The target is the bacterial ribonuclease VapC.

Target sequence: MKQVFADTAYWIALTNPFDQHHAAAVEASSSLGQVRLITTDAVLTEFLNALADSGVNIRALAIRTVETILNNPMVKVLPQSRASFNSAFALYKARPDKGYSLTDCLSMTVMRKHRLSLVLTSDRHFEQEGFVALMLTRPRR

Starting nanobody, numbered sequentially along its chain: DVQLQASGGGSVQAGGSLRLSCVASQNIDNLFNMGWYRQVPGSQRERVALIFPEFTTYAGSVEGRFTISRDNAKNSIYLQMNNLKPEDSAVYYCRALFIREYWGQGTQVTVSS

Backbone model:
Amino acid sequence: MKQVFADTAYWIALTNPFDQHHAAAVEASSSLGQVRLITTDAVLTEFLNALADSGVNIRALAIRTVETILNNPMVKVLPQSRASFNSAFALYKARPDKGYSLTDCLSMTVMRKHRLSLVLTSDRHFEQEGFVALMLTRPRR
Amino acid sequence: DVQLQASGGGSVQAGGSLRLSCVASQNIDNLFNMGWYRQVPGSQRERVALIFPEFTTYAGSVEGRFTISRDNAKNSIYLQMNNLKPEDSAVYYCRALFIREYWGQGTQVTVSS
Repeated sequence: MKQVFADTAYWIALTNPFDQHHAAAVEASSSLGQVRLITTDAVLTEFLNALADSGVNIRALAIRTVETILNNPMVKVLPQSRASFNSAFALYKARPDKGYSLTDCLSMTVMRKHRLSLVLTSDRHFEQEGFVALMLTRPRR
Repeated sequence: DVQLQASGGGSVQAGGSLRLSCVASQNIDNLFNMGWYRQVPGSQRERVALIFPEFTTYAGSVEGRFTISRDNAKNSIYLQMNNLKPEDSAVYYCRALFIREYWGQGTQVTVSS
């Protein structure tokens, strides 16, 4: 079964139907066929933090999204460890000229470790490291 | 996979009412959202109404006339359509969103003058 990484930008866009990237998020994941999504608890932390002060309705949607993710067998949520933090921080140090967050670096190092090339995101930082950002590619006919 | 069964379509005179039903094959408590879309031949499907656990939203053309609701015990959503107009004639589709979208079979609504 094909595995695709799902990043914070994807979860935000998917969760809020009024997000400017909502349609792109739905189309990208709907066109993948049978897949397992890989994400991390660091991504979910960033997701909840990003929506924490966005009003009662958006905060409630964020909670429902995380509950759905945790209960959905299509999604595997990887835990953070000292080893994964150290790997992410090594990349962070090695790219002083890039605006990568530590969460970006964690996602990228997890993707390399698991040999993932495809990511559901609108974040161009992933393209800079040679990954395929599925929300930025043109829709297939 | 989520399977959806839509029903309740039919023919009515303008000003009349219909209630659409959609039954899901699994627990709808954990969906991101569900909703109703409609399509006339030659056009794209358009959103009619979405339902979340916490709120609902409607297309402007149906607001005040249509009401979406859910019954978690029956794994169902409903669309109560009142004061129907000929421009409401379409095939109506139920949609569920987990991570990918799932569509039910359409049910035809025809509103005659």

Nothing here is measured in the laboratory: all structures and effects on binding are computational predictions.

## Design 1: positions 32, 52 and 98

What happens when the starting binder receives F32->D/F52->Y/F98->Y?

Result: The design ranks worse, and the starting sequence remains the incumbent. Binder F32 originally rests against target L14, T65 and T68, binder F52 against target P17 and L61, and binder F98 only grazes target N72. The variant cannot be placed reliably. Putting a charge into the partly nonpolar site of F32 is a plausible cause, though the substitutions are not tested separately.

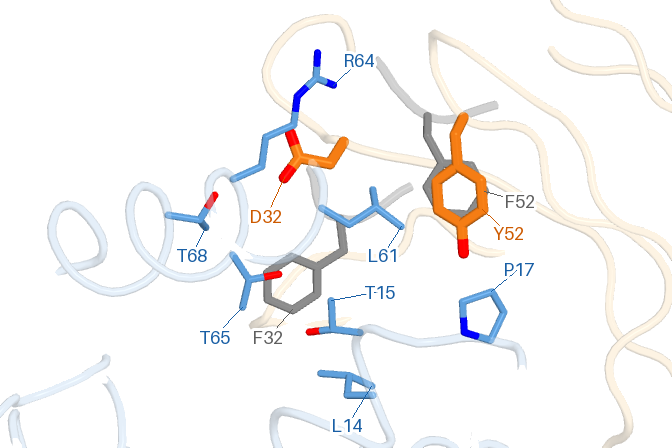
F32->D/F52->Y, with old side chains in gray, new ones in orange, and target residues including L14, P17, L61 and T68 in blue. Here and below, any dashes link polar atoms that lie close in one sampled model; the text goes by what most predictions agree on, which may be fewer bonds.

## Design 2: positions 53, 57 and 100

How does P53->G/T57->F/R100->K fare?

Result: It ranks better and becomes the incumbent. Binder F57 packs against target F18, which threonine hardly reached. Binder K100 gives up arginine's contact with target M74, but lies against target S30 and hydrogen bonds to the backbone of L32 as well as G33. Binder G53 loses most of proline's contact with target R64, which now bonds to the binder backbone at D29 and L31. Any of these could contribute.

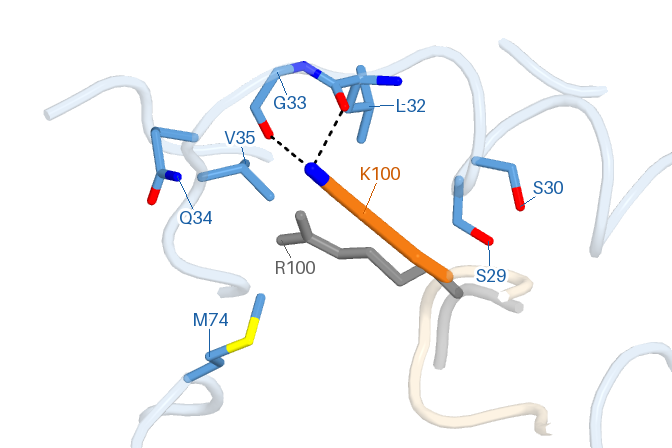
R100->K beside target S30, L32, G33 and M74.

## Design 3: positions 33 and 52

What should we expect from N33->G/F52->R?

Result: The pair is predicted to be beneficial and is carried forward. Binder R52 leaves target P17 and L61 to hydrogen bond with target T65, T68 and the backbone of R64. This brings two positive charges together, perhaps offset by a new salt bridge from binder D29 to target R64. Binder position 33 has no steady contact either way, although glycine could act through loop shape.

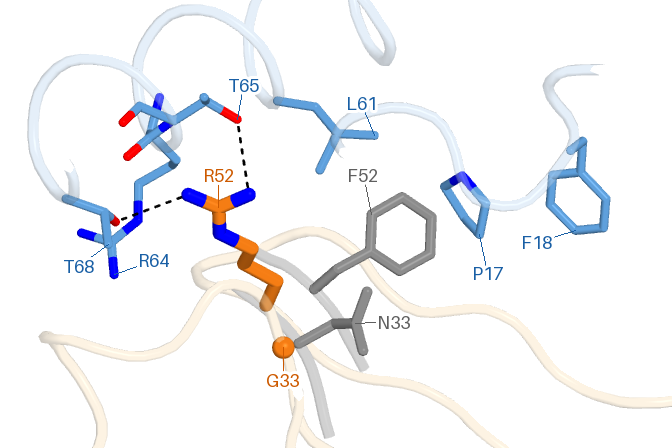
N33->G/F52->R with target P17, L61, R64, T65 and T68.

## Design 4: positions 57, 95 and 100

Which way does F57->L/R95->K/K100->Y move the ranking?

Result: This design ranks far worse and is dropped. Binder Y100 lies against target G33 and Q34 without lysine's hydrogen bonds to the backbone, a likely cost. Binder L57 touches target P17 and F18, and binder position 95 stays marginal. Elsewhere, binder F32 loses target T65.

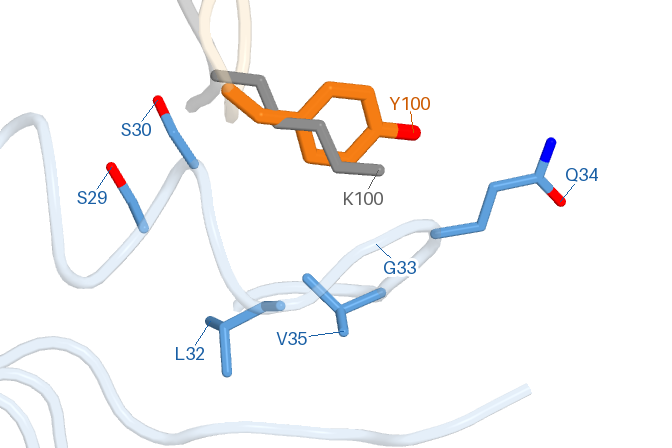
K100->Y near target S30, L32, G33 and Q34.

## Design 5: positions 31, 32 and 101

Suppose the binder takes L31->R/F32->L/E101->P. What follows?

Result: The combination is predicted to be strongly deleterious, so the incumbent stands. No dependable binding arrangement emerges. In the incumbent, binder L31 is peripheral, while F32 sits among target W11, L14, T65 and T68. Binder E101 touches target V26 and bonds through its backbone to target S30. Proline might disturb that bond, and leucine might underfill the aromatic site.

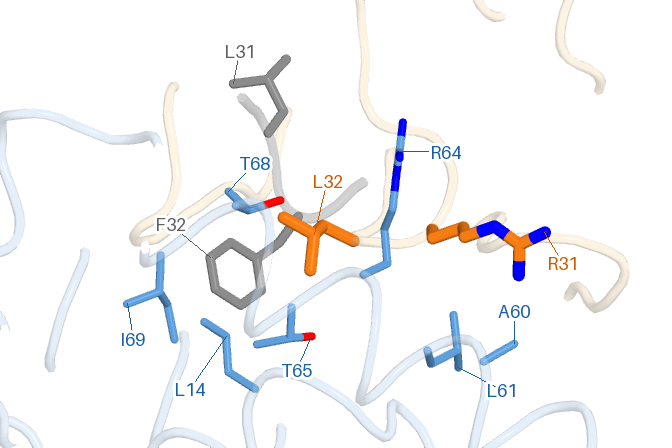
L31->R/F32->L with target L14, R64, T65 and T68.

## Design 6: position 98

What does trading a ring for a carboxylate, F98->D, do?

Result: It ranks better, giving a new incumbent. By now binder F98 lies against target T68, N72, M74 and V75. Aspartate replaces that packing with a hydrogen bond to target N72, and neighboring binder I99 gains contact with target W11. A small polar residue may suit the amide of N72 while leaving its neighbor room to settle.

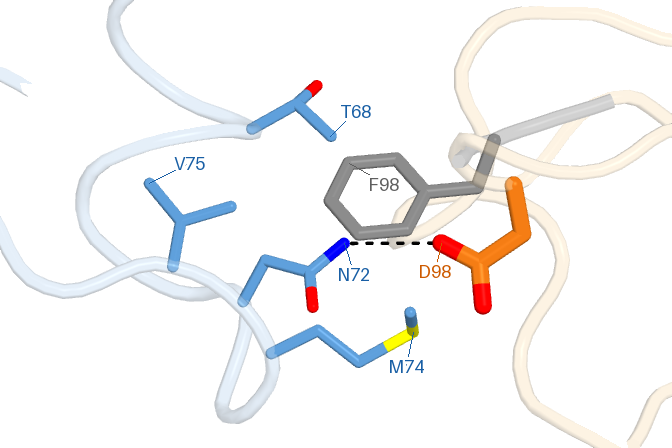
F98->D facing target T68, N72, M74 and V75.

## Design 7: position 100

And what of a carboxylate a little farther along, K100->D?

Result: The substitution ranks far worse, and lysine stays. Binder K100 contacts target S30 and hydrogen bonds to the backbone of target L32 and G33, whereas the variant has no trustworthy placement. Aspartate is shorter and cannot donate hydrogen bonds to backbone carbonyls, which probably explains the loss.

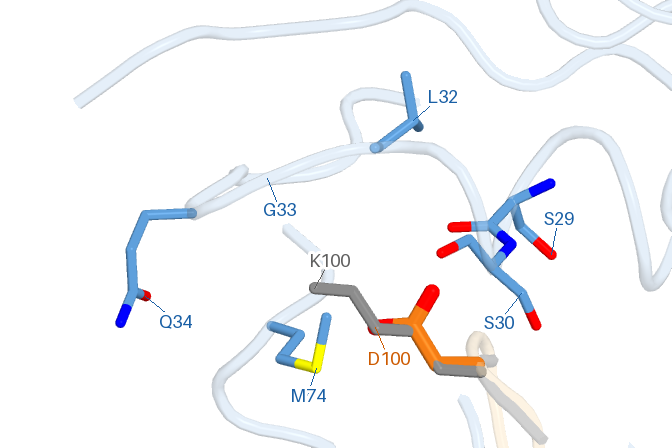
K100->D, overlaid on the earlier design's pose, near target S30, L32 and G33.

## Design 8: positions 57 and 98

How does F57->D/D98->N compare with the incumbent?

Result: It ranks better, and both substitutions are kept. Binder N98 preserves the hydrogen bond to target N72. Binder D57 still touches target F18 but no longer L61, and binder R47 loses its contacts with target P17. These contacts do not explain the improvement.

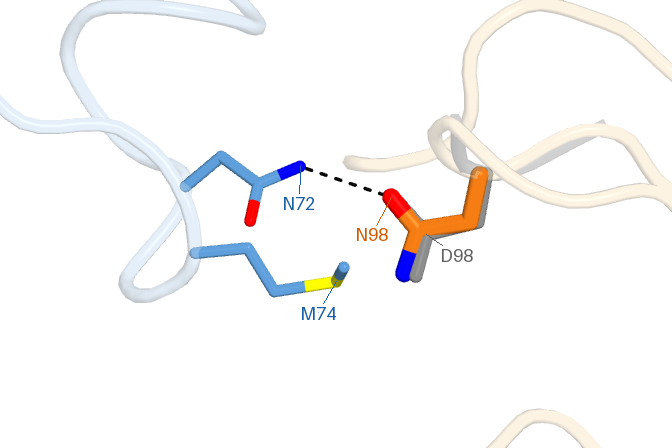
D98->N beside target N72 and M74.

## Design 9: positions 29 and 98

What comes of adding positive charge through D29->K/N98->R?

Result: The prediction is strongly deleterious, and neither is retained. The variant's position on the target is uncertain. Binder D29 had formed a salt bridge with target R64, which lysine would be expected to repel, and arginine may be too long to reproduce the bond from binder N98 to target N72. Either could be responsible.

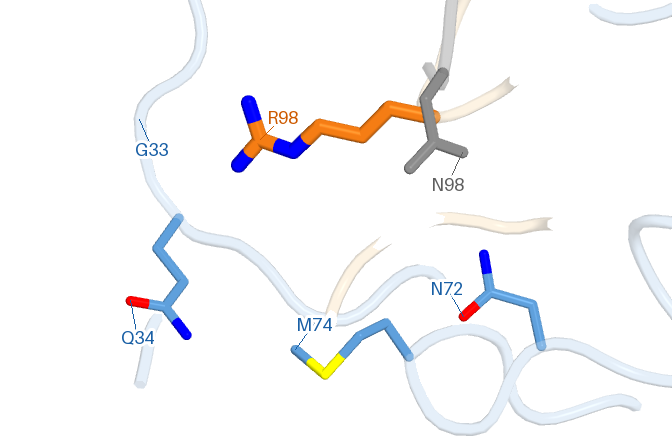
N98->R with target G33, Q34, N72 and M74.

## Design 10: positions 31, 55 and 97

Where does redistributing aromatic rings, L31->Y/F55->G/L97->Y, leave the binder?

Result: It ranks far worse, leaving the incumbent in place. The binder sits differently, with Y31 against target L61, R64 and T65 and bonded to T68, while binder Y97 adds a hydrogen bond to target H22. Glycine, however, gives up the packing of binder F55 against target P17, F18, N57 and L61. That loss may outweigh the new contacts.

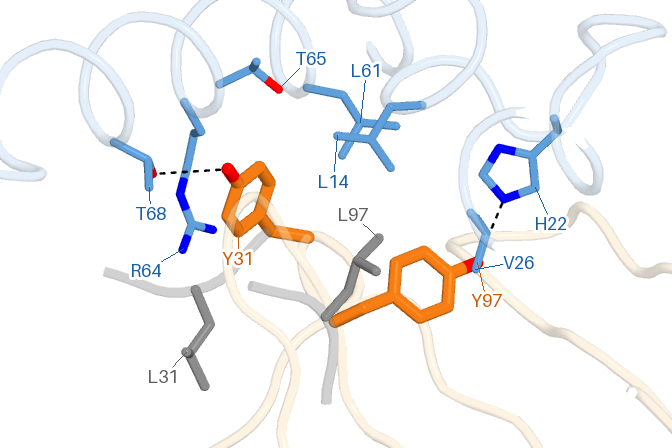
L31->Y/L97->Y with target L14, H22, R64 and T68.

## Design 11: positions 53 and 99

What would you predict for G53->L/I99->T?

Result: The pair ranks far worse and is discarded. It yields no reliable complex. Binder G53 only brushes target R64, but binder I99 nestles against target W11, L37 and M74, with its backbone bonded to target S29. Smaller, more polar threonine may suit that hydrophobic patch poorly, though leucine could also be at fault.

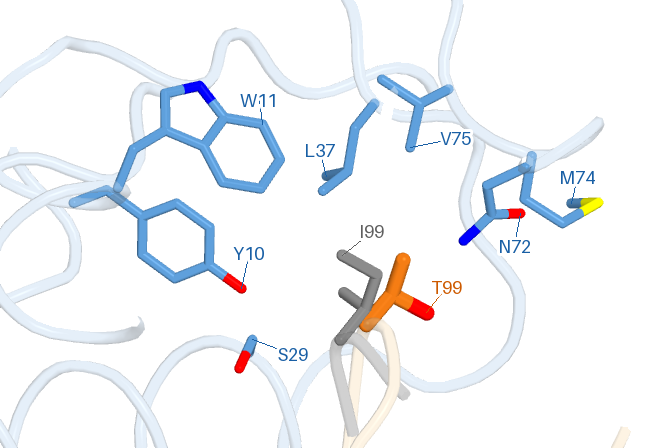
I99->T among target W11, S29, L37 and M74.

## Design 12: position 31

How much does an exchange of isomers, L31->I, matter?

Result: It is predicted to be strongly deleterious, so leucine remains. Binder L31 scarcely reaches target T68, yet the variant cannot be docked with confidence. Contacts offer no explanation; branching next to the backbone might alter the loop that presents binder F32.

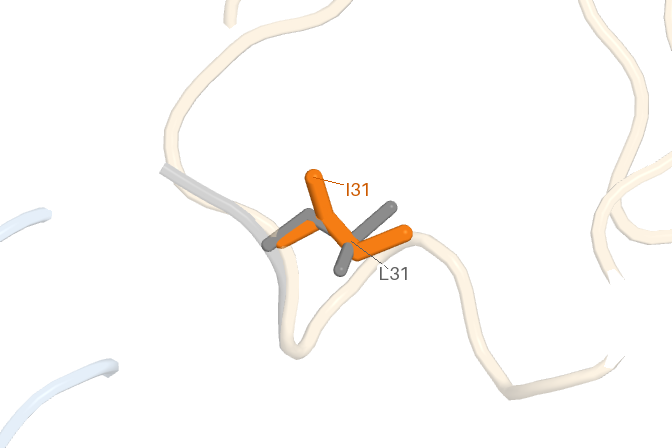
L31->I, overlaid on the earlier design's pose, with no target residue close enough to be drawn.

## Design 13: positions 53 and 99

What if both positions take leucine, G53->L/I99->L?

Result: The design ranks far worse and is set aside. Binder L99 keeps isoleucine's partners. Binder L53 packs against target L61 and R64, and R64 exchanges its contacts with binder R52 for hydrogen bonds to binder D29 and N30. L53 is shared with design 11, which makes it a suspect, but both designs also replace I99.

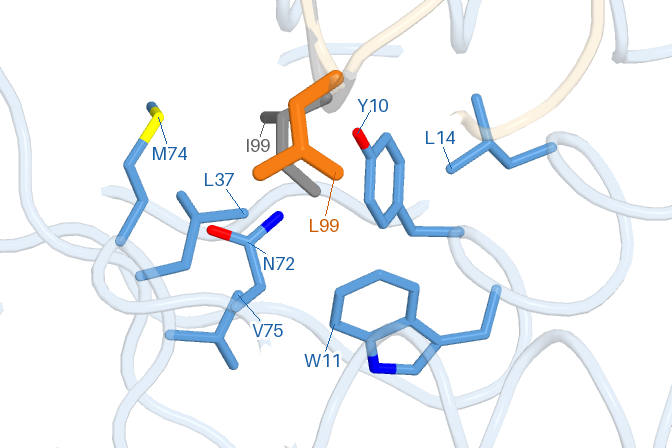
I99->L among target W11, L37 and M74.

## Design 14: position 55

How does the binder respond to F55->D?

Result: This substitution is predicted to be strongly deleterious and is not kept. The ring of binder F55 spans target P17, F18, N57 and L61, whereas aspartate only skims target A60, L61 and R64. Binder R52 and K100 also lose hydrogen bonds to the target backbone, at R64 and L32 respectively. This largely nonpolar surface seems to need a large hydrophobic partner, consistent with design 10.

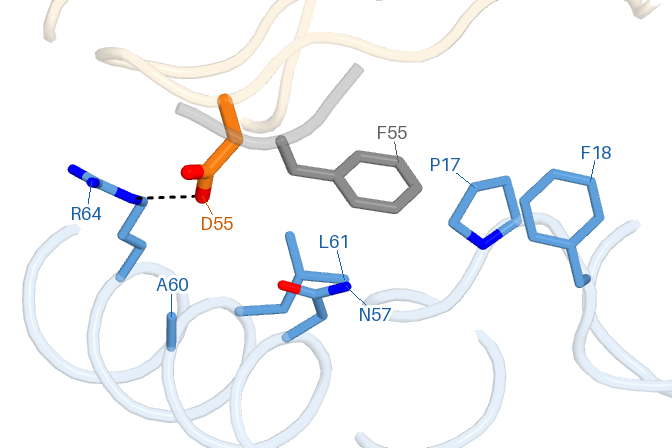
F55->D with target P17, F18, N57 and L61.

## Design 15: position 32

What does F32->L do on its own?

Result: It ranks far worse, and phenylalanine stays. Binder F32 fits against target W11, L14, T68 and I69, and with leucine no convincing pose is found. Hydrophobicity alone appears insufficient, suggesting that the ring's size and flat shape matter. This substitution could by itself account for design 5.

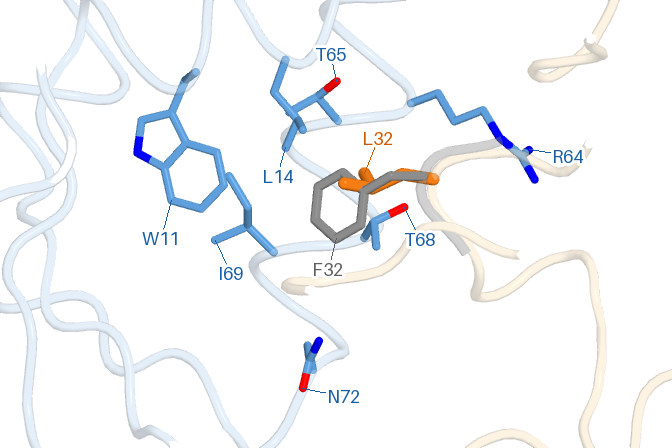
F32->L among target W11, L14, T68 and I69.

## Design 16: positions 31, 53 and 97

What is the effect of the aromatic set L31->F/G53->Y/L97->W?

Result: The set is predicted to be beneficial and becomes the incumbent. Where glycine hardly touched, binder Y53 lies across target L61, R64 and T65, hydrogen bonding to T68 and the R64 backbone. Binder R52 shifts toward target T15, P17 and L61. Binder W97 trades leucine's packing with target L14 and V26 for P17 and H22, and bonds to the L14 backbone. Binder F31 stays peripheral. Rings that both pack and donate hydrogen bonds may explain the gain, but none is tested alone.

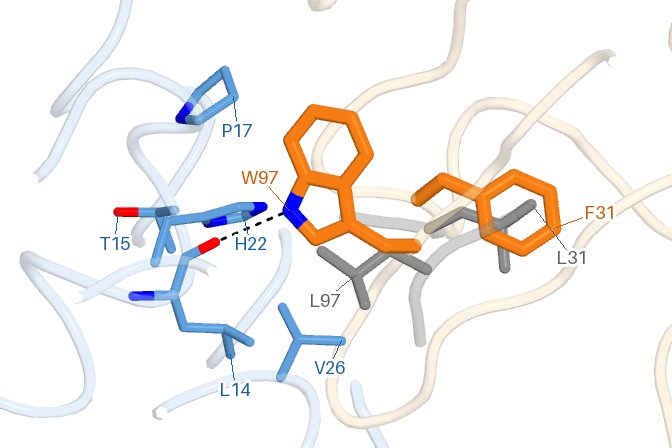
L31->F/L97->W with target L14, P17, H22 and V26.

## Design 17: positions 31 and 99

How do the smaller side chains of F31->V/I99->T perform?

Result: They rank far worse, and the incumbent holds. Binder V31 grazes target T68 as before. Binder T99 keeps target L37 and S29 and adds W11, but binder N98 loses its hydrogen bond to target N72. These modest changes hardly explain so large a drop; branching at 31, as in design 12, or polarity at 99 may contribute.

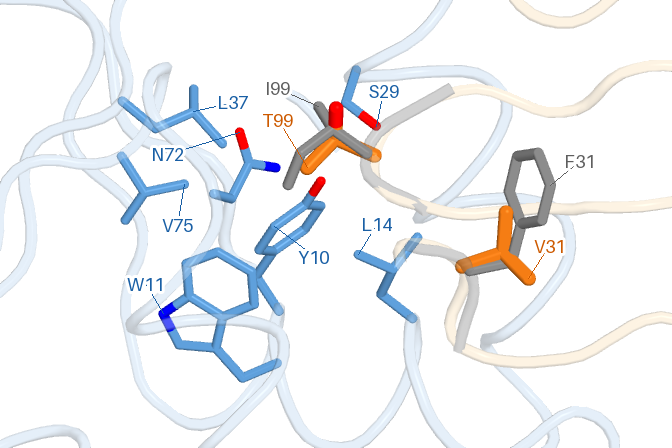
F31->V/I99->T with target W11, S29, L37 and N72.

## Design 18: position 52

What happens when one positive side chain replaces another, R52->K?

Result: Lysine ranks worse, so arginine is retained. Both binder residues hydrogen bond to the backbone of target T15 and rest against target P17 and L61, so the contacts do not distinguish them. Arginine's broad, flat end group may simply fit more closely.

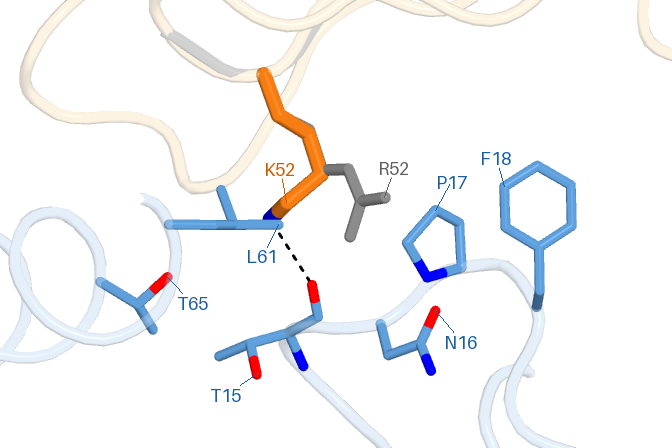
R52->K near target T15, P17 and L61.

## What VapC wants from a binder

The best design overall is design 16, which ranks far better than the start. It carries L31->F/N33->G/F52->R/P53->Y/T57->D/L97->W/F98->N/R100->K, and its interface is predicted with confidence.

Final sequence: DVQLQASGGGSVQAGGSLRLSCVASQNIDNFFGMGWYRQVPGSQRERVALIRYEFTDYAGSVEGRFTISRDNAKNSIYLQMNNLKPEDSAVYYCRAWNIKEYWGQGTQVTVSS

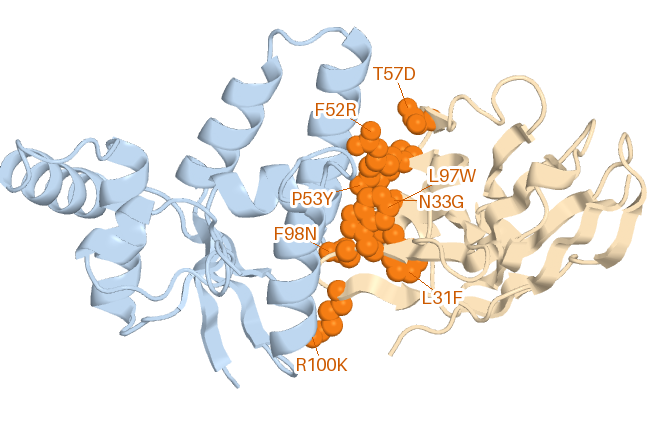
The whole final complex, with the target in pale blue, the binder in pale orange, and side chains that differ from the start as orange spheres.

The predictions favor aromatic rings against the target's helices: binder F32 on target L14, T65, T68 and I69, and binder F55 on target N57, A60 and L61. Binder Y53 and W97 combine packing with hydrogen bonds, though they are supported only as part of a group. Binder I99, against target L37, also appears worth keeping, but is never changed alone.

Around this core, the predictions favor specific polar partners: lysine at binder 100 for the backbone near target G33, a small polar residue at binder 98 for target N72, and arginine over lysine at binder 52. The modelled complex also retains the salt bridge from binder E54 to target R64, and backbone bonds from binder I99 and E101 to target S29 and S30.

They disfavor aspartate at binder 55 or 100, leucine at 32, and isoleucine at 31. Even a conservative substitution at a position that hardly meets the target can sharply weaken predicted binding.